Student: The target is a DUF1572 domain-containing protein from Paenibacillus, possibly just one domain of it. Its site is made of helices and neighbouring loops.

The target sequence is: MDFSMREFKIISKHRMNDQYLVKLRACVEVLDEQVLWQVGEAETNSMGGIVNHIMVHVRRNAAKLIDPTITYKQGMEDSFIPSVQDKVQLMVEVEEAFSSFCAALDNTGAIDMYNVYHVVEHTAYHLGQIIDRVQRLANYRFQFVQTGLNEKTLRAIVQQSLNTSGK

The starting binder, a nanobody, is: EVQLLESGGGEVQPGGSLRLSCAASGFTFSNATLSWYRQAPGKQREWVSTIYINGWTSYAESVKGRFTISRDNAKNTLYLQMSSLRAEDTAVYYCAAVELDEDDDGLKFYWGQGTLVTVKP

Predicted structure:
């Protein structure tokens, strides 16, 4: 019935999973453990802390998509300081959070469009912070557009999903 | 091992009623959001109804007023009472559960095998 909502879900899933997660993974992969968790004098959060914040926000909002009545304990909203600073553990949790968000979109009939939009925008905002910092600190330039992480490719993937699946 | 086992499907005349059940095991039922989905032949799977942990419910517009979702946490069972059935309600009906972990990593998604409901033309 609701084609616009189906389209919105599909766009959101592919943007999160096939653009942002891929870029976020690339950012973390190029960083040594020490660099990932270090906090510069002019900075309030490490890059690992910002990644953790993205992860918690995605996880929390995936749960809220499934059950908007869920109440979180104090502390999850202050998500820049993980209890364990471990690159491998961090990425396991990031992958699980993004997977859960996409699964939540597929497993809810009543969708809070504001919530989904907020997750996408929040992720993009912080990803931009991370990409900029990685490129400056490591004197490194990602080749995202050249490797197919661009709007043309994303649009093609979305269109294909719209034509072949209602999931 | 998690299991969701649907029952109560069958053939019914237009205007008739059926009650579907979904027996759950292997997870903490009272910490799960529970849903019914359905898939008609040649159609995409569609959401029917959800009952949340706190007991609130929501329904697809096509079934509002005709279907009632309920849960019995003591019996680990989800129900769908269907009334005023129509030919377009013919589908395989699936039970789904999402278990939430308050202090851990997130969401566990579980699906049943489905039960067929046929509303005769």
């Amino acid at each position: 019935m609701d084609f616009s909502m189906r389209e919105f879900k599909i766009i959101s899933k592919h943007r999160m999973n096939d653009q942002y997660l891929v870029k976020l993974r690339a950012c973390v992969e190029v960083l040594d453990e020490q660099v990932l968790w270090q906090v510069g004098e002019a900075e309030t959060n490490s890059m690992g802390g910002i990644v953790n914040h993205i992860m918690v926000h995605v996880r929390r909002n995936a749960a809220k998509l499934i059950d908007p009545t869920i109440t979180y304990k104090q502390g999850m909203e202050d998500s820049f300081i993980p209890s364990v600073q471990d690159k491998v553990q961090l990425m396991v949790e990031v992958e699980e959070a993004f997977s859960s968000f996409c699964a939540a979109l597929d497993n809810t009939g009543a969708i809070d469009m504001y919530n989904v939009y907020h997750v996408v925008e929040h992720t993009a905002y912080h990803l931009g912070q991370i990409i900029d910092r990685v490129q400056r600190l490591a004197n490194y330039r990602f080749q995202f557009v050249q490797t197919g992480l661009n709007e043309k490719t994303l649009r093609a993937i979305v269109q294909q999903s719209l034509n072949t699946s209602g999931k | 091992e998690v299991q969701l086992l649907e029952s109560g499907g069958g053939e019914v005349q237009p205007g008739g009623s059926l009650r579907l059940s979904c027996a759950a095991s292997g997870f903490t039922f009272s910490n799960a959001t529970l849903s019914w989905y359905r898939q008609a032949p040649g159609k995409q799977r569609e959401w029917v109804s959800t009952i949340y942990i706190n007991g609130w419910t929501s329904y697809a517009e096509s079934v509002k007023g005709r279907f009632t979702i309920s849960r019995d946490n003591a019996k680990n069972t989800l129900y769908l009472q269907m009334s005023s059935l129509r030919a377009e309600d013919t589908a395989v009906y699936y039970c789904a559960a999402v278990e939430l972990d308050e202090d851990d990593d997130g969401l566990k998604f579980y699906w049943g095998q489905g039960t067929l409901v046929t509303v005769k033309p």

Tutor: All structures and binding outcomes here are computed predictions, with no assay behind them. Each round alters the baseline, the best design so far.

Student: Binder L100 in CDR3 touches target I70, and binder D105 grazes target R59. Is L100Y with D105K beneficial?

Tutor: No, it is predicted to be inconsequential. Tyrosine adds contact with target A63. Lysine's backbone hydrogen-bonds to R59, but their like charges may offset the gains.

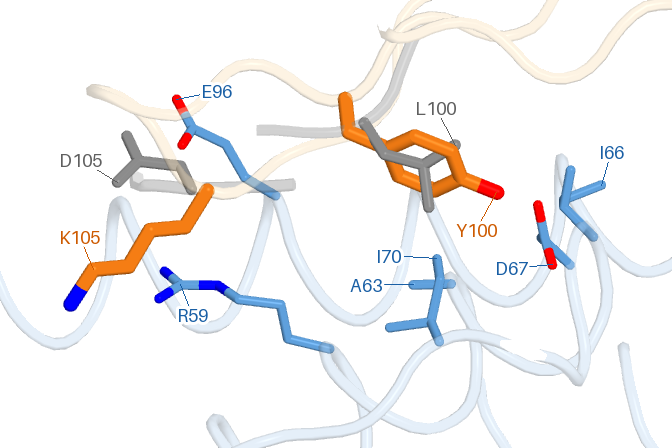
L100Y and D105K near target R59, A63 and I70, with old side chains gray, new ones orange and target residues blue. Dashes in these pictures mark polar contacts in a single prediction; only those that persist from model to model count as bonds in the text.

Student: Binder L107 in CDR3 rests on target A62 and A63. If built, would L107F beat the baseline?

Tutor: Probably not; it is predicted to fall far short. No reliable pose emerges, perhaps because the ring is too bulky against this helix.

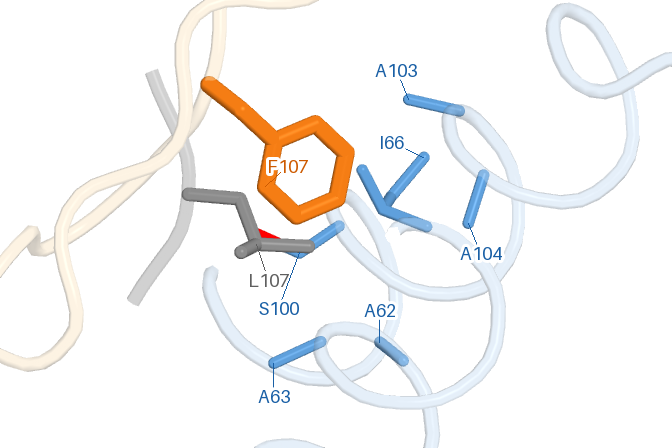
L107F beside target A62, A63 and I66.

Student: Binder T33 in CDR1 touches target I66 and hydrogen-bonds to D67, while binder Y52 in CDR2 meets target D67 and P68. Do T33S and Y52L make a better or worse binder?

Tutor: A far worse one, computationally, with no dependable placement. Both side chains shrink and may lose packing, but either could be responsible.

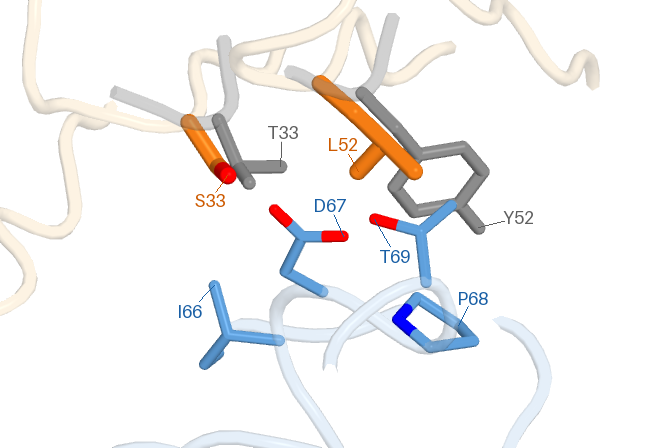
T33S and Y52L near target I66, D67 and P68.

Student: Is L100V, at the contact with target I70, an improvement or a regression?

Tutor: Neither; predicted binding is on par. Valine keeps that contact, and binder Q44 picks up target S165. Position 100 seems tolerant of size.

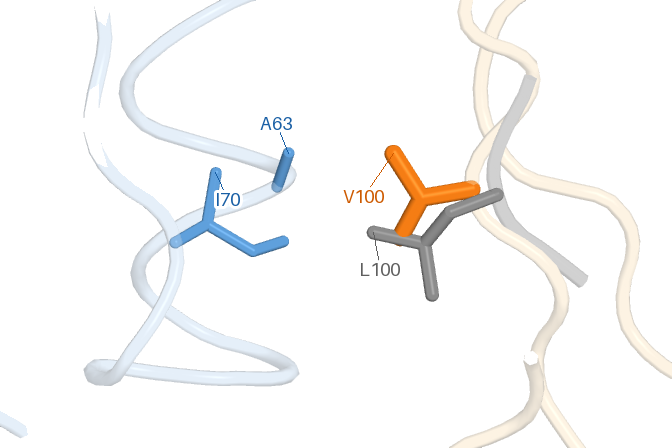
L100V with target A63 and I70.

Student: Binder G106 in CDR3 only brushes target R59. Which way does G106R move binding?

Tutor: Upward in the prediction, so it joins the baseline. Arginine lies against target R59 and E96 and forms a salt bridge with E93, which likely outweighs repulsion from R59.

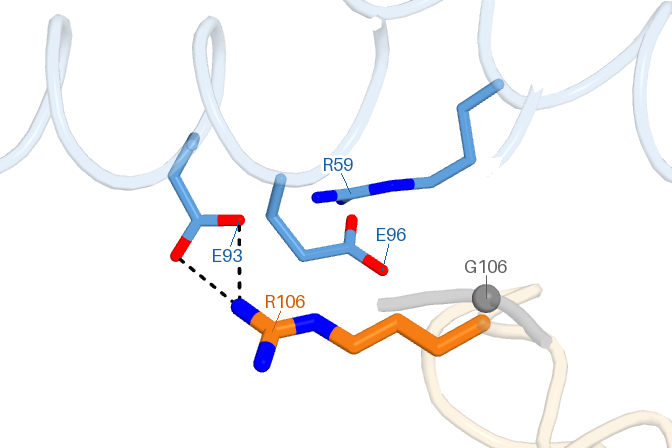
G106R among target R59, E93 and E96.

Student: Binder F109 in CDR3 covers target A103, A104 and N107. Can F109L be regarded as beneficial?

Tutor: No, it is predicted to be very detrimental, and the pose is uncertain. Leucine may cover this alanine patch less well than a flat ring.

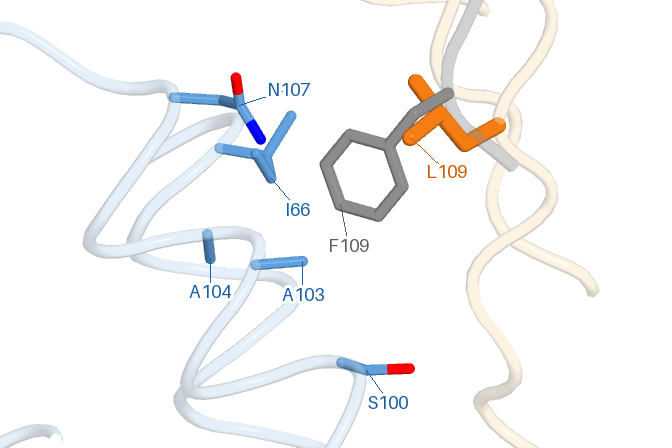
F109L facing target A103, A104 and N107.

Student: Binder R106 pairs with target E93, and binder L107 meets target A62 and A63. Would R106H with L107I beat the baseline?

Tutor: Probably not; they are modelled as even, so the baseline stays. The pose differs, however: histidine has no stable contact and isoleucine meets target K152. The tie therefore says little about the original site.

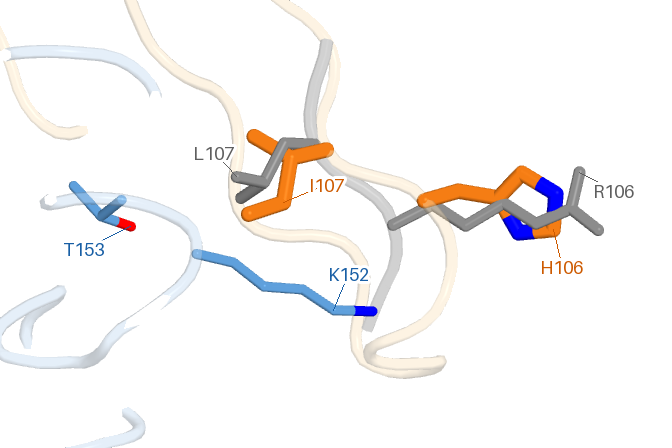
R106H and L107I with target K152 and T153, the old binder overlaid on the new pose.

Student: The backbone of binder I53 in CDR2 hydrogen-bonds to target D67. Is I53E an improvement or a regression?

Tutor: A large predicted regression, without a trustworthy pose. Repulsion between glutamate and the acidic D67 is a plausible cause.

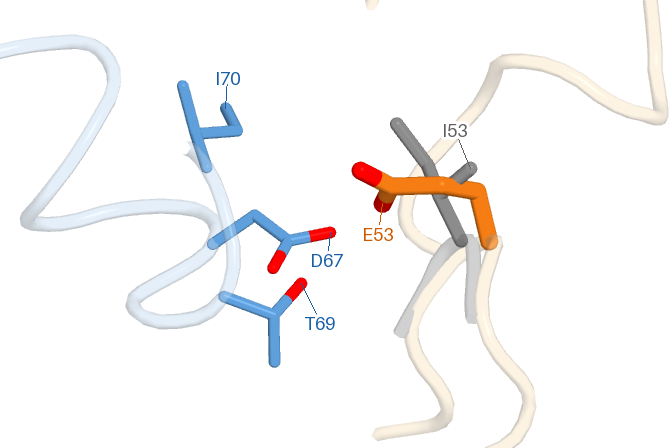
I53E near target D67, T69 and I70, overlaid on the earlier pose.

Student: Binder L107 and F109 sit on target alanines 62, 63, 103 and 104. Do L107W and F109N make a better or worse binder?

Tutor: A much worse one is expected, and no clear pose appears. Tryptophan may crowd one patch while polar asparagine leaves the other bare, though their effects cannot be separated.

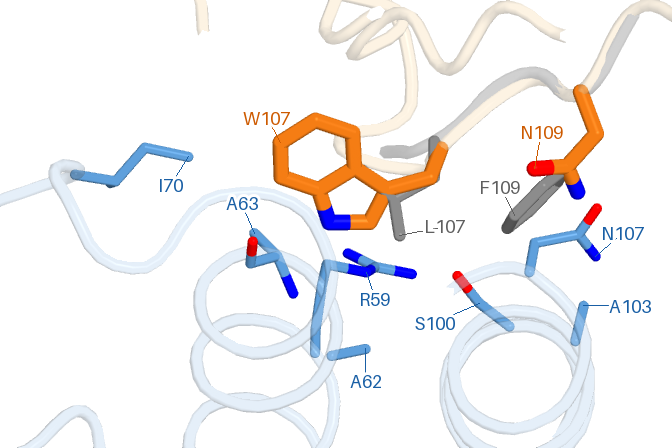
L107W and F109N near target A62, A63 and A103, overlaid on the earlier pose.

Student: Binder Y52 touches target D67 and P68, and binder F109 the patch around target A103. Where does binding go with Y52F and F109H?

Tutor: Sharply downward in the model, with no settled placement. The lost hydroxyl, the smaller and more polar ring at 109, or both could be the cause.

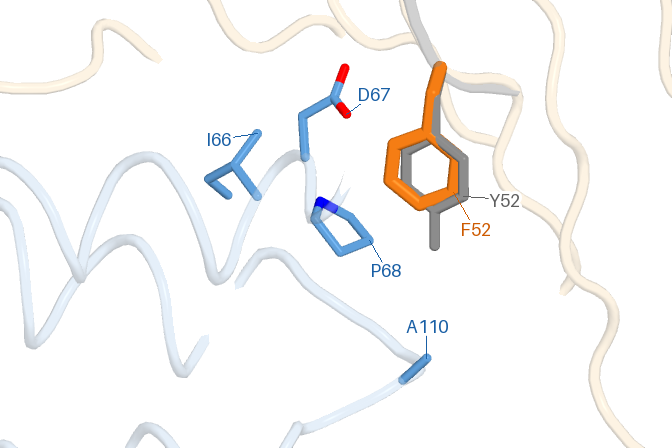
Y52F near target I66, D67 and P68, overlaid on the earlier pose.

Student: Binder S58 in CDR2 grazes target A110. Binder D105 now touches target R59 and Y72 and forms a salt bridge with R60. Is S58D with D105T beneficial?

Tutor: Yes, a benefit is predicted, and both carry forward. Aspartate still just grazes A110, while threonine keeps R59 and Y72 but loses the bridge. These contacts do not explain the gain.

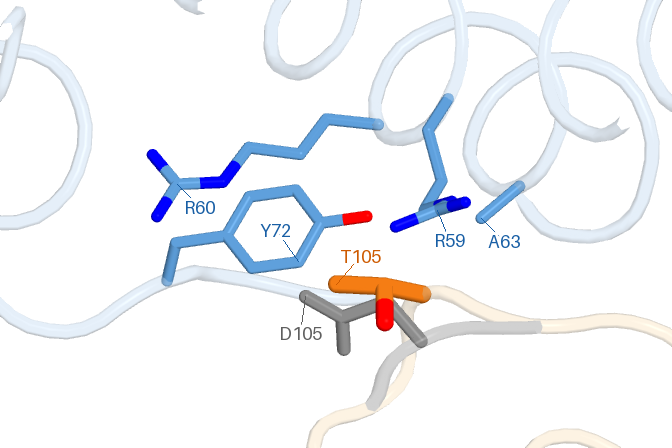
D105T beside target R59, R60 and Y72.

Student: Binder R106 now pairs with both target E93 and E96. Would R106Y outdo the baseline?

Tutor: Probably not; its computed binding falls far short. Tyrosine merely rests on E96, and losing both salt bridges is the likely cost.

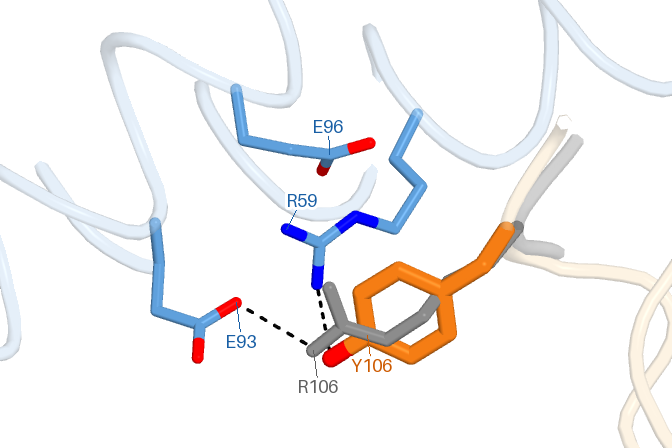
R106Y with target R59, E93 and E96.

Student: Binder I53 lies against target D67, hydrogen-bonding through its backbone. Does I53R make a better or worse binder?

Tutor: A far better one, by prediction, and it becomes the baseline. Arginine forms a salt bridge with D67; given the glutamate result, complementary charge probably explains the gain. Nearby, binder T33 moves its hydrogen bond from D67 to the backbone of target I66, and binder D104 gains target I70. Binder Y52 and N54 lose target D67 and T69, respectively.

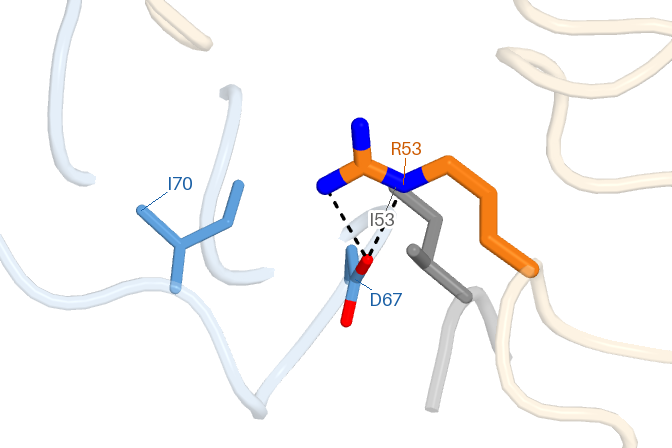
I53R beside target D67 and I70.

Student: Binder R53 pairs with target D67, and binder F109 covers target A103, A104 and N107. Is R53L with F109Y an improvement or a regression?

Tutor: A large regression in modelled binding. Leucine restores isoleucine's contacts without the salt bridge, while tyrosine reaches target I66 and hydrogen-bonds to the backbone of A104. The lost charge probably matters, but tyrosine may also contribute.

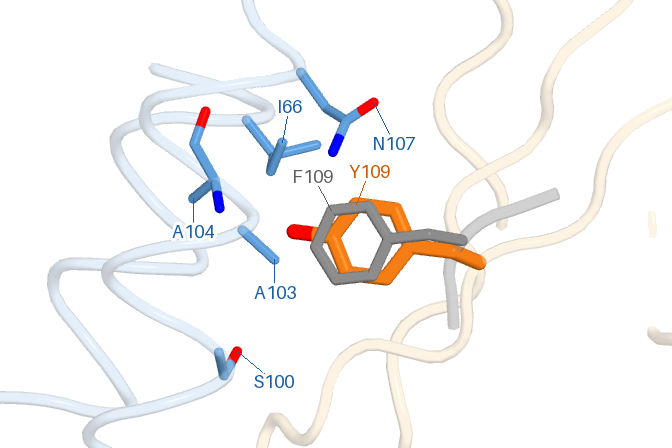
F109Y among target I66, A103, A104 and N107.

Student: In CDR3, binder V98 touches target I66, while binder D104 touches target I70 and makes a backbone hydrogen bond to Y72. Which way do V98T and D104P move binding?

Tutor: Downward, the prediction says. Threonine keeps I66, but proline holds no stable contact. Its rigid ring and missing backbone NH may disturb the loop, though threonine's polarity could also hurt.

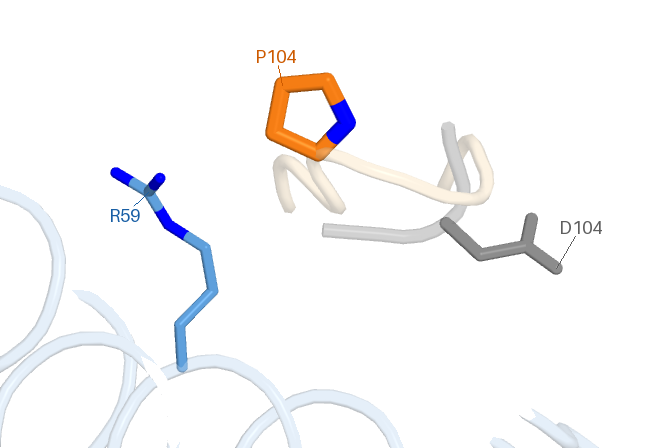
D104P near target R59, the old binder overlaid on the new pose.

Student: Binder R106 lies along target R59 and pairs with E93 and E96. Is R106W beneficial?

Tutor: No, it is predicted to be detrimental. Tryptophan touches R59 and E96, but packing apparently cannot replace the salt bridges.

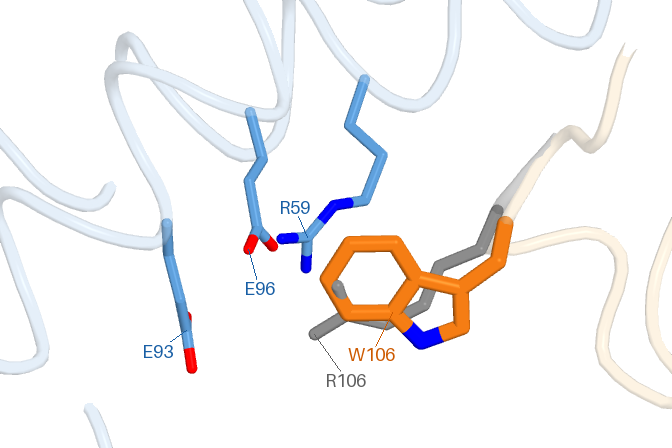
R106W facing target R59, E93 and E96.

Student: Binder W56 in CDR2 now has no lasting contact, and binder T105 meets target R59 and Y72. Would W56Y with T105L beat the baseline?

Tutor: Probably not; it is expected to fall short. Tyrosine also lacks a steady partner, leucine trades R59 for target R60, and binder D104 loses target I70 and Y72. That loss may be the reason, but neither change is tested alone.

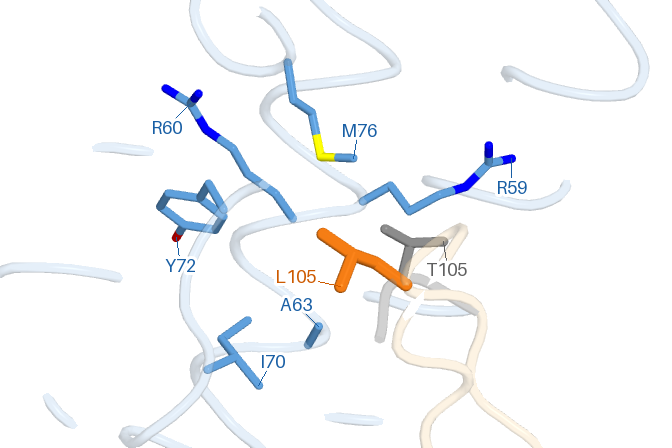
T105L near target R59, R60, I70 and Y72.

Student: Binder R106 holds target E93 and E96, and binder F109 sits over target A103 and A104. Do R106E and F109W make a better or worse binder?

Tutor: A far worse one in the prediction, with no convincing pose. Glutamate may repel the acidic pair, and tryptophan may be too large for its patch.

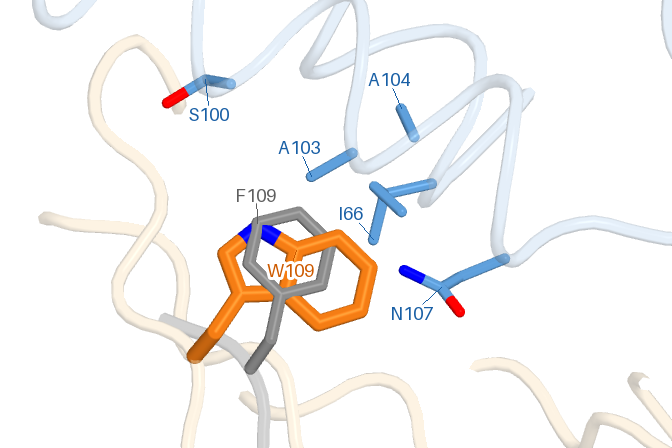
F109W beside target A103, A104 and N107.

Student: Which design ranks highest overall?

Tutor: The one carrying I53R, S58D, D105T and G106R, which has a confidently modelled interface and is predicted to bind far better than the start.

Its sequence is: EVQLLESGGGEVQPGGSLRLSCAASGFTFSNATLSWYRQAPGKQREWVSTIYRNGWTDYAESVKGRFTISRDNAKNTLYLQMSSLRAEDTAVYYCAAVELDEDDTRLKFYWGQGTLVTVKP

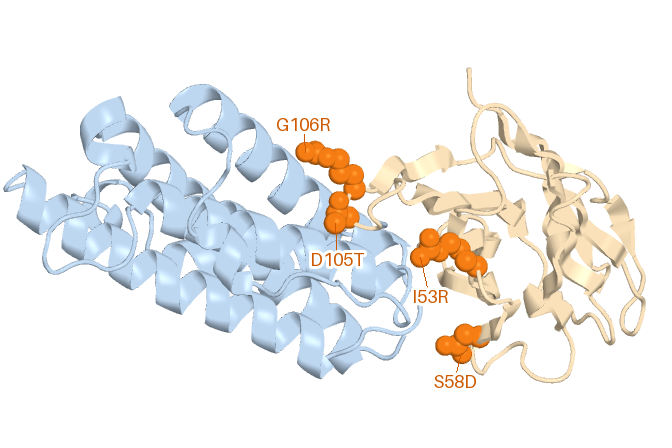
The whole final complex, with the target pale blue, the binder pale orange and side chains differing from the start as orange spheres.

Student: What does this target want from a binder?

Tutor: The predictions favor positive charges around a hydrophobic centre. Binder R53 pairs with target D67, and binder R106 with target E93 and E96. In the centre, they favor leucine at binder 107 on target A62, A63 and I66, and phenylalanine at binder 109 on target A103, A104 and N107.

Binder T33, Y52 and V98 gather around target I66, binder D104 and T105 hold target Y72, and framework Y37, Q44 and W47 add support. Binder position 100 appears forgiving.

The predictions argue against acid at binder 53, aromatics at 106, a ring at 107 and leucine at 109. Other replacements at 109, smaller residues at 33 and 52, and proline at 104 also fare poorly, though they appear only in paired changes.